The surface this nanobody covered on small ribosomal subunit protein bS6, from Alphaproteobacteria, was mostly β-sheet: a patch of aliphatic and aromatic side chains, with charged residues and loops around it.

Target sequence: MSFYENIFIARQDLSPNQVDALVEGYKKLVQDQKGEVKEHEYWGLRTLAYPIRKNRRGHYVLLKIKASGKTISALRHEMNLNEDILKSLSVKVDKLEEGPSVMMQTKRDSE

Starting nanobody: DVQLQASGGGSVQAGGSLRLSCVASQNILEGAYLGWYRQVPGSQRERVALIFDGAAFYAGSVEGRFTISRDNAKNSIYLQMNNLKPEDSAVYYCRAALGRAYWGQGTQVTVSS

Predicted complex (target, then binder):
């Protein structure tokens, strides 16, 4: 078992409930694969560097995961197949940073 | 194996500016989760700034004063630090994550009043 951070970007037109449902679905997938999503952070609806499938913005979510590399590979595969997921990245880390983070939407980014 | 080389630290007076640089030994910044962290001795390391796919995120304590950026052609990550305060004094670490996280060796920033 190792620690991972997964960042995913969900398409801009999802409702808050739909973003929550994505998170819960991935928590279940990881749990079914003998892992655990210890915590998640919602980073907001943000402007993308480039449009992805005609989305100019996306919902950024961080998942903090304790799991095997096999479980992370399964998660990444499922995210690649999901039309609601614009992009994702999984990263192995030495430890999970505690939340809530002071990383939040700034006034500088809002306009 | 990827190595990150951090530089640009130094001593400045309050209100001053510094620009930190971090150069990766391999071309890994495209698509990577990039950031700057800082640590004061005896404290937990804290996230200062992050960038992923064009969106930048900042700690509230540095909002409006610090800017993270990258130059993929130079394999470099930057942190522009303006209006520095004594509480910004710390060792600053760059981080690049693609598959796994790689850390720079740190660069000391010291802000005096």
């Amino acid at each position: 078992m190792s620690f991972y951070e997964n960042i995913f970007i969900a398409r801009q037109d999802l409702s808050p409930n739909q973003v929550d449902a994505l998170v819960e679905g991935y928590k279940k997938l990881v749990q079914d694969q003998k892992g655990e999503v210890k915590e998640h952070e919602y980073w907001g609806l943000r402007t993308l560097a480039y449009p992805i499938r005609k989305n100019r913005r996306g919902h950024y979510v961080l998942l903090k995961i304790k799991a095997s590399g096999k479980t992370i590979s399964a998660l990444r595969h499922e995210m690649n197949l999901n039309e609601d997921i614009l992009k994702s990245l999984s990263v192995k880390v030495d430890k999970l940073e505690e939340g809530p983070s002071v990383m939040m939407q700034t006034k500088r980014d809002s306009e | 194996d990827v190595q990150l080389q951090a530089s640009g630290g130094g001593s400045v007076q309050a209100g001053g500016s510094l620009r930190l640089s971090c150069v990766a030994s391999q071309n890994i910044l495209e698509g990577a989760y990039l950031g700057w962290y800082r640590q004061v001795p005896g404290s937990q390391r804290e996230r200062v700034a992050l960038i992923f796919d064009g969106a930048a995120f900042y700690a509230g304590s540095v909002e409006g004063r610090f800017t993270i950026s990258r130059d993929n052609a130079k394999n470099s990550i930057y942190l522009q630090m303006n209006n520095l305060k004594p509480e910004d004094s710390a060792v600053y670490y760059c981080r690049a994550a693609l598959g796994r996280a790689y850390w720079g060796q740190g660069t000391q920033v010291t802000v005096s009043s």

Numbering runs sequentially along each chain, without an antibody scheme, and residues belong to the binder unless marked as the target's. Every structure and effect on binding described here was computed, and none was measured.

At the start, CDR2 lay across target I7, I9, W43 and Y60, while CDR3 made backbone hydrogen bonds with target K92. R47, D53 and R95 formed salt bridges with target E41, K87 and E5, respectively. Each step edited the incumbent, meaning the best design so far, and was compared with it.

## Step 1: L98P and R100K

The L98P/R100K variant behaved as a weaker binder in the prediction, so the starting design stayed. In CDR3, proline kept leucine's light touch on target L89 but lost target V91, and lysine did not retain arginine's grazing contacts. Proline may also have constrained the loop unfavorably.

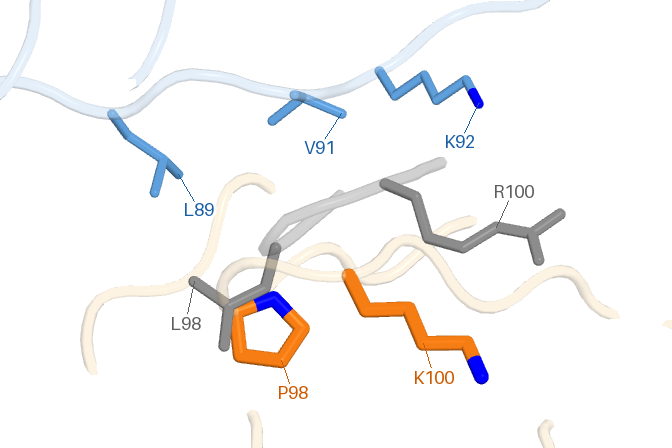
L98P and R100K near target L89, V91 and K92, with old side chains gray, new ones orange and target residues blue. Here and below, any dashes link polar atoms that lie close in one sampled model; the description keeps to bonds found in a majority of the models.

## Step 2: G31N and A97G

For G31N with A97G, the computed verdict was an improved binder, which became the incumbent. N31 in CDR1 added a light contact with target K87, while G97 in CDR3 gave up alanine's packing against target V91. Y33 gained packing on target E5. These small changes do not clearly explain the gain.

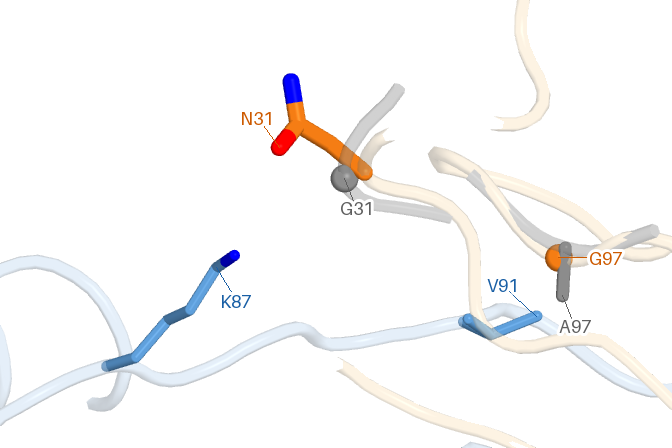
G31N and A97G with target K87 and V91.

## Step 3: Y33L and L98Y

Modelling Y33L with L98Y gave improved binding, and both edits were carried forward. Position 33 in CDR1 traded contacts with target E5, W43 and V91, including a hydrogen bond, for packing against target I7. Y98 rested on target L89, which leucine had only brushed. Better coverage of the sheet's hydrophobic residues plausibly helped, though neither edit was tested alone.

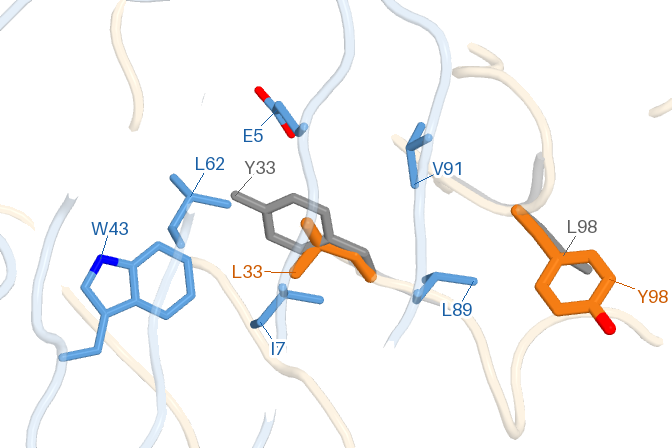
Y33L and L98Y among target E5, I7, W43, L89 and V91.

## Step 4: A55Y and A101P

With A55Y and A101P, predicted affinity fell sharply, and the pair was dropped. A55 had nestled against target R46 and Y60, and A101 had shared a backbone hydrogen bond with target K92. The variant could not be placed reliably, so explanations are tentative: tyrosine may have been too bulky, and proline has no backbone NH to donate.

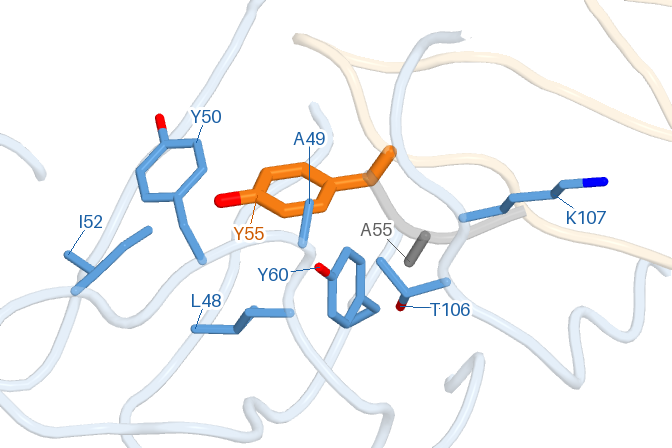
A55Y with target L48, A49 and Y60.

## Step 5: G54Y and R95K

The G54Y/R95K variant was modelled as a compromised binder and set aside. Y54 packed against target A49, which glycine had barely reached, and K95 preserved the salt bridge to target E5. However, D53 lost its backbone hydrogen bond to target A49 and L33 left target I7, suggesting that the new packing came at the expense of existing contacts.

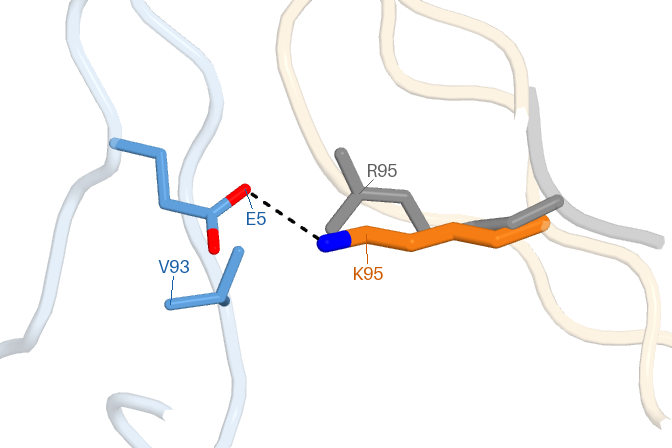
R95K beside target E5 and V93.

## Step 6: D53V and F57Y

The predicted verdict on D53V with F57Y was a severely impaired binder. Valine lost aspartate's salt bridge to target K87 and hydrogen bonds to target A49 and Y60. In a different pose, Y57 hydrogen-bonded to target R46 but no longer lay against target W43 and Y60. Either edit could have unseated CDR2, and neither was kept.

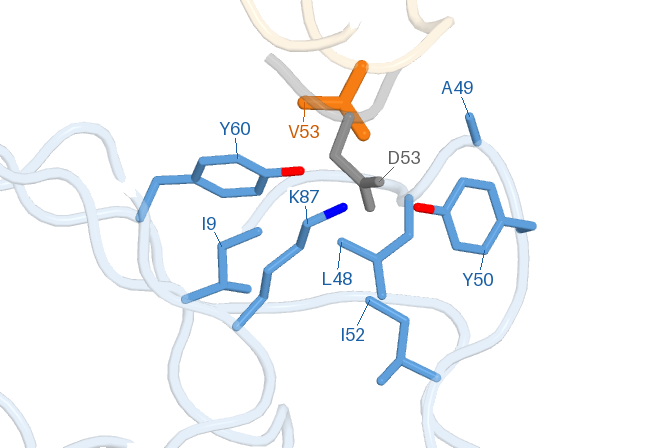
D53V with target I9, A49, Y60 and K87.

## Step 7: L33V and L50M

For L33V with L50M, the model returned much poorer binding, leaving the incumbent in place. V33 still reached target I7 and added target L89, while M50 kept leucine's contact with target W43. Y98 lost its packing on target L89, but the contacts hardly account for so large a drop.

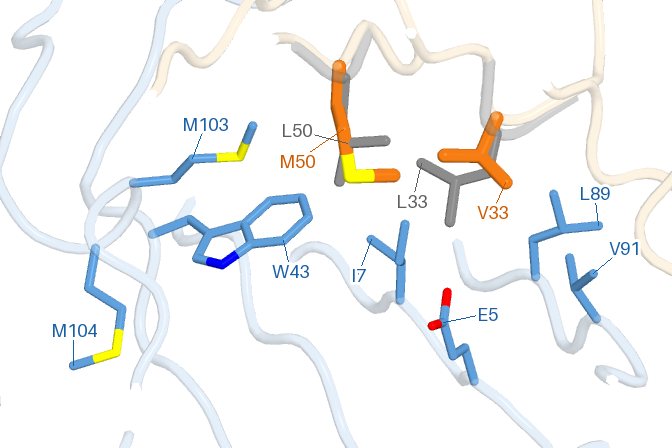
L33V and L50M near target I7, W43 and L89.

## Step 8: L33I and L50T

After L33I and L50T, expected affinity was far lower, and both were discarded. The leucines had covered target I7 and W43, but no dependable pose emerged for their replacements. Both new side chains branch close to the backbone, which may have fitted poorly here.

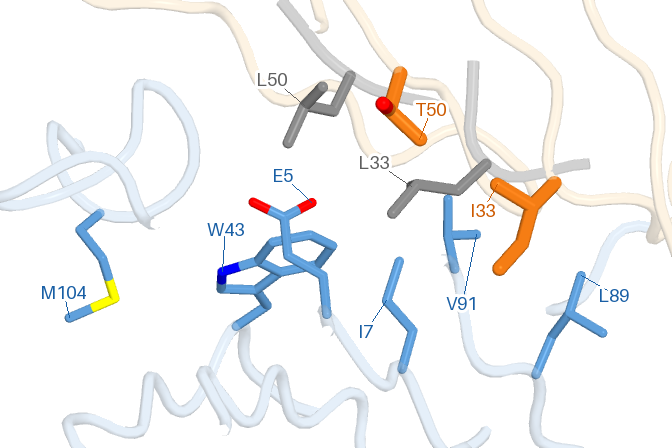
L33I and L50T with target I7, W43 and L89.

## Step 9: D53A and G97A

The D53A/G97A variant came out as a weaker predicted binder and was not retained. A53 kept the backbone hydrogen bond with target A49 but lost the salt bridge to target K87 and packing on target I9. A97 regained target V91, while L33 slipped off target I7. The losses apparently outweighed the restored packing.

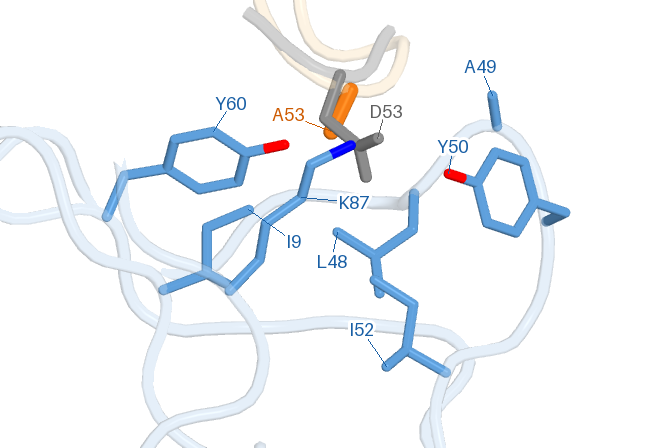
D53A near target I9, A49, Y60 and K87.

## Step 10: L33N and F52Q

L33N with F52Q was judged a far poorer binder by the model, so the incumbent stood. L33 had touched target I7, and F52 had spanned target I7, I9, Y60, K87 and L89. The variant's placement was uncertain, but polar amides probably made poor partners for this largely greasy patch.

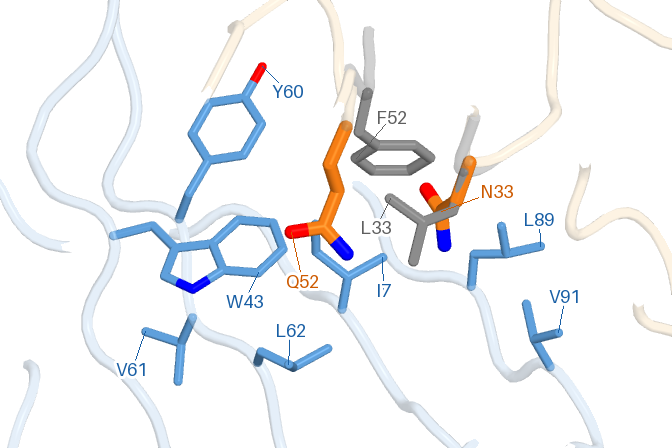
L33N and F52Q, laid onto the earlier design's pose, with target I7, W43, Y60 and L89.

## Step 11: L50R and F57Y

The calculation for L50R with F57Y showed greatly impaired binding, and the pair was rejected. Both positions had packed against target W43; in the shifted pose, neither held a steady contact. A charge or an extra hydroxyl may have been hard to accommodate beside that ring.

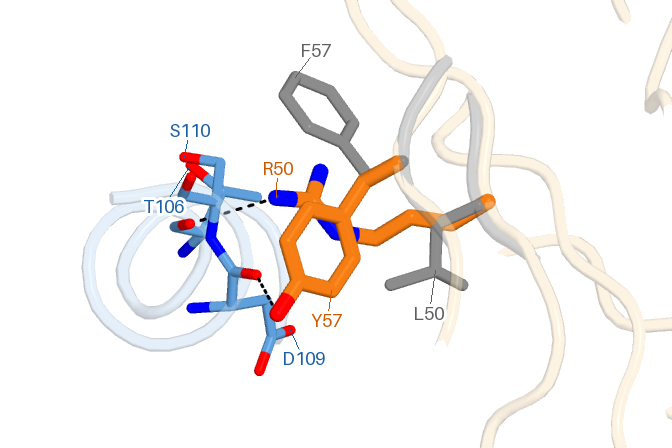
L50R and F57Y, with the old binder laid onto the new pose, near target T106, D109 and S110.

## Step 12: F52I and R100L

F52I and R100L lowered computed affinity steeply and went no further. I52 retained target I7 and Y60 and picked up target W43, but lost target I9, K87 and L89. L100 gained packing on target K92, and R47 switched its salt bridge from target E41 to E5. Isoleucine probably lacked the ring's reach, although the edits cannot be separated.

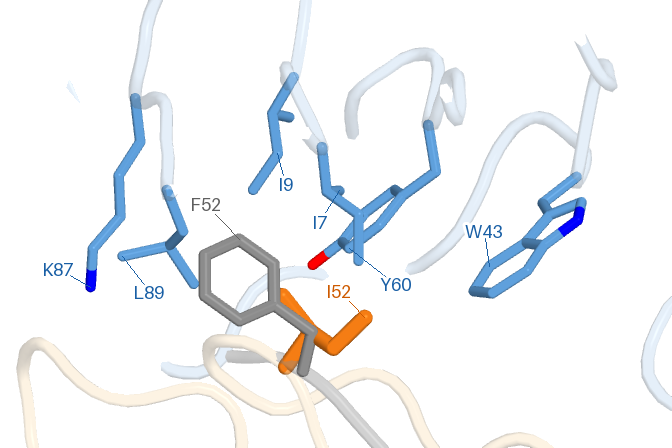
F52I among target I7, I9, W43, Y60, K87 and L89.

## Step 13: F57L and R95Y

The F57L/R95Y variant behaved as a badly compromised binder in the model and was dropped. L57 held target W43 and R46 but lost target Y60. Uncharged Y95 could not replace arginine's salt bridge to target E5, and R47's move from target E41 to that partner seemingly failed to compensate.

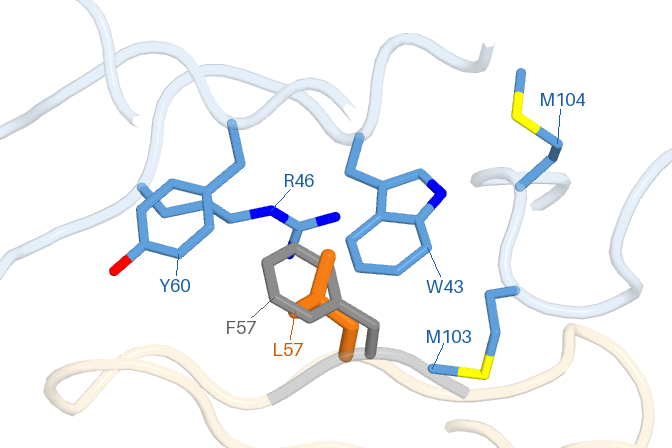
F57L beside target W43, R46 and Y60.

## Step 14: G97K and G99Q

For G97K with G99Q, the computed verdict was an impaired binder, and the incumbent remained. Q99 preserved the backbone hydrogen bond with target K92. K97 packed on target V91 and paired with target E5, but R95 lost that same partner and L33 lost target I7. Lysine appears to have displaced a salt bridge instead of adding one.

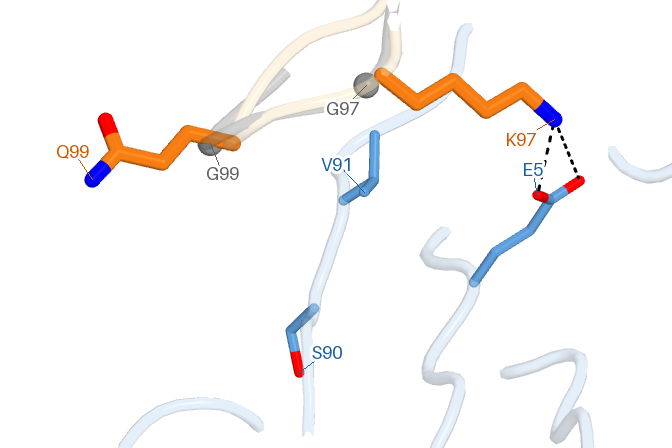
G97K and G99Q with target E5, S90 and V91.

## Step 15: F57I and G97R

Modelling F57I with G97R gave much weaker binding, and neither edit was adopted. There was no trustworthy pose to inspect. Removing the ring from target W43, R46 and Y60 could have hurt, as could placing a long side chain where glycine had skimmed target L89 and V91.

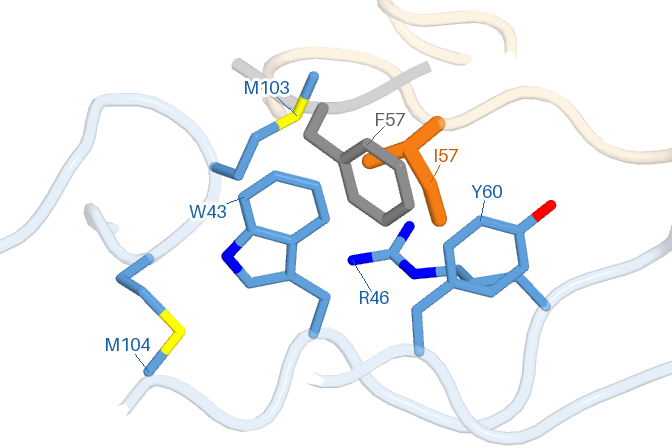
F57I with target W43, R46 and Y60.

## Step 16: L50Y and A55S

With L50Y and A55S, predicted affinity improved, giving a new incumbent. Y50 kept target W43 and also reached target M103. S55 retained alanine's packing on target R46 and Y60 and added a hydrogen bond to the backbone of target T47. Nearby, D53 rearranged its contact with target A49, and both F52 and D53 lost backbone hydrogen bonds to target Y60. The added contacts presumably outweighed those losses.

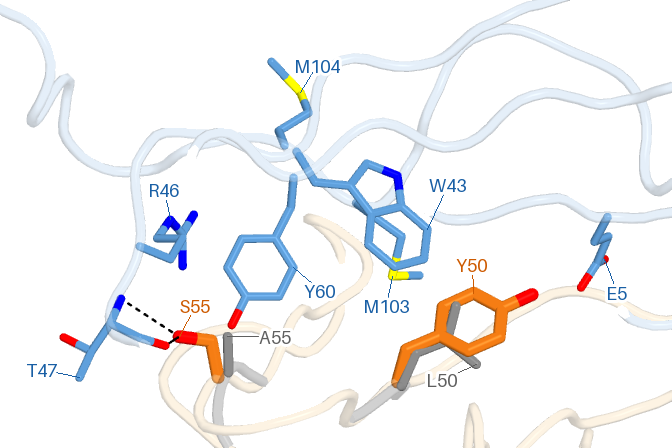
L50Y and A55S among target W43, R46, T47, Y60 and M103.

## The resulting design

The best design carried G31N, Y33L, L50Y, A55S, A97G and L98Y, and was predicted to bind far better than the start, with a confidently modelled interface.

Final nanobody: DVQLQASGGGSVQAGGSLRLSCVASQNILENALLGWYRQVPGSQRERVAYIFDGSAFYAGSVEGRFTISRDNAKNSIYLQMNNLKPEDSAVYYCRAGYGRAYWGQGTQVTVSS

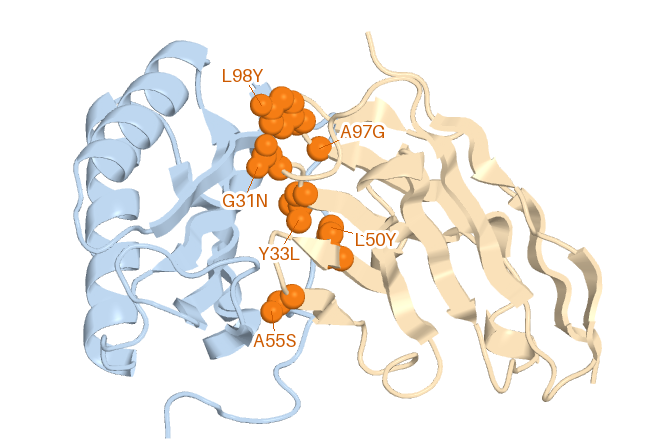
The whole final complex, with the target pale blue, the binder pale orange and side chains that differ from the start as orange spheres.

Because edits came in pairs, preferences at single positions remain inferences. The predictions favored an aromatic CDR2: Y50 and F57 around target W43, and F52 across target I7, I9, Y60 and L89. Beside these, they favored L33 on target I7, tyrosine at 98, a small hydrogen-bonding residue at 55 and glycine at 97. The preferred designs also kept acidic D53 opposite target K87, basic R47 and R95 opposite target E41 and E5, and the backbone bonds from G99 and A101 to target K92.

The predictions went against designs that put proline in CDR3, added bulk at 54, placed large residues at 55 or 97, removed the charge at 53 or 95, or replaced L33 or either CDR2 phenylalanine, even with a close chemical relative.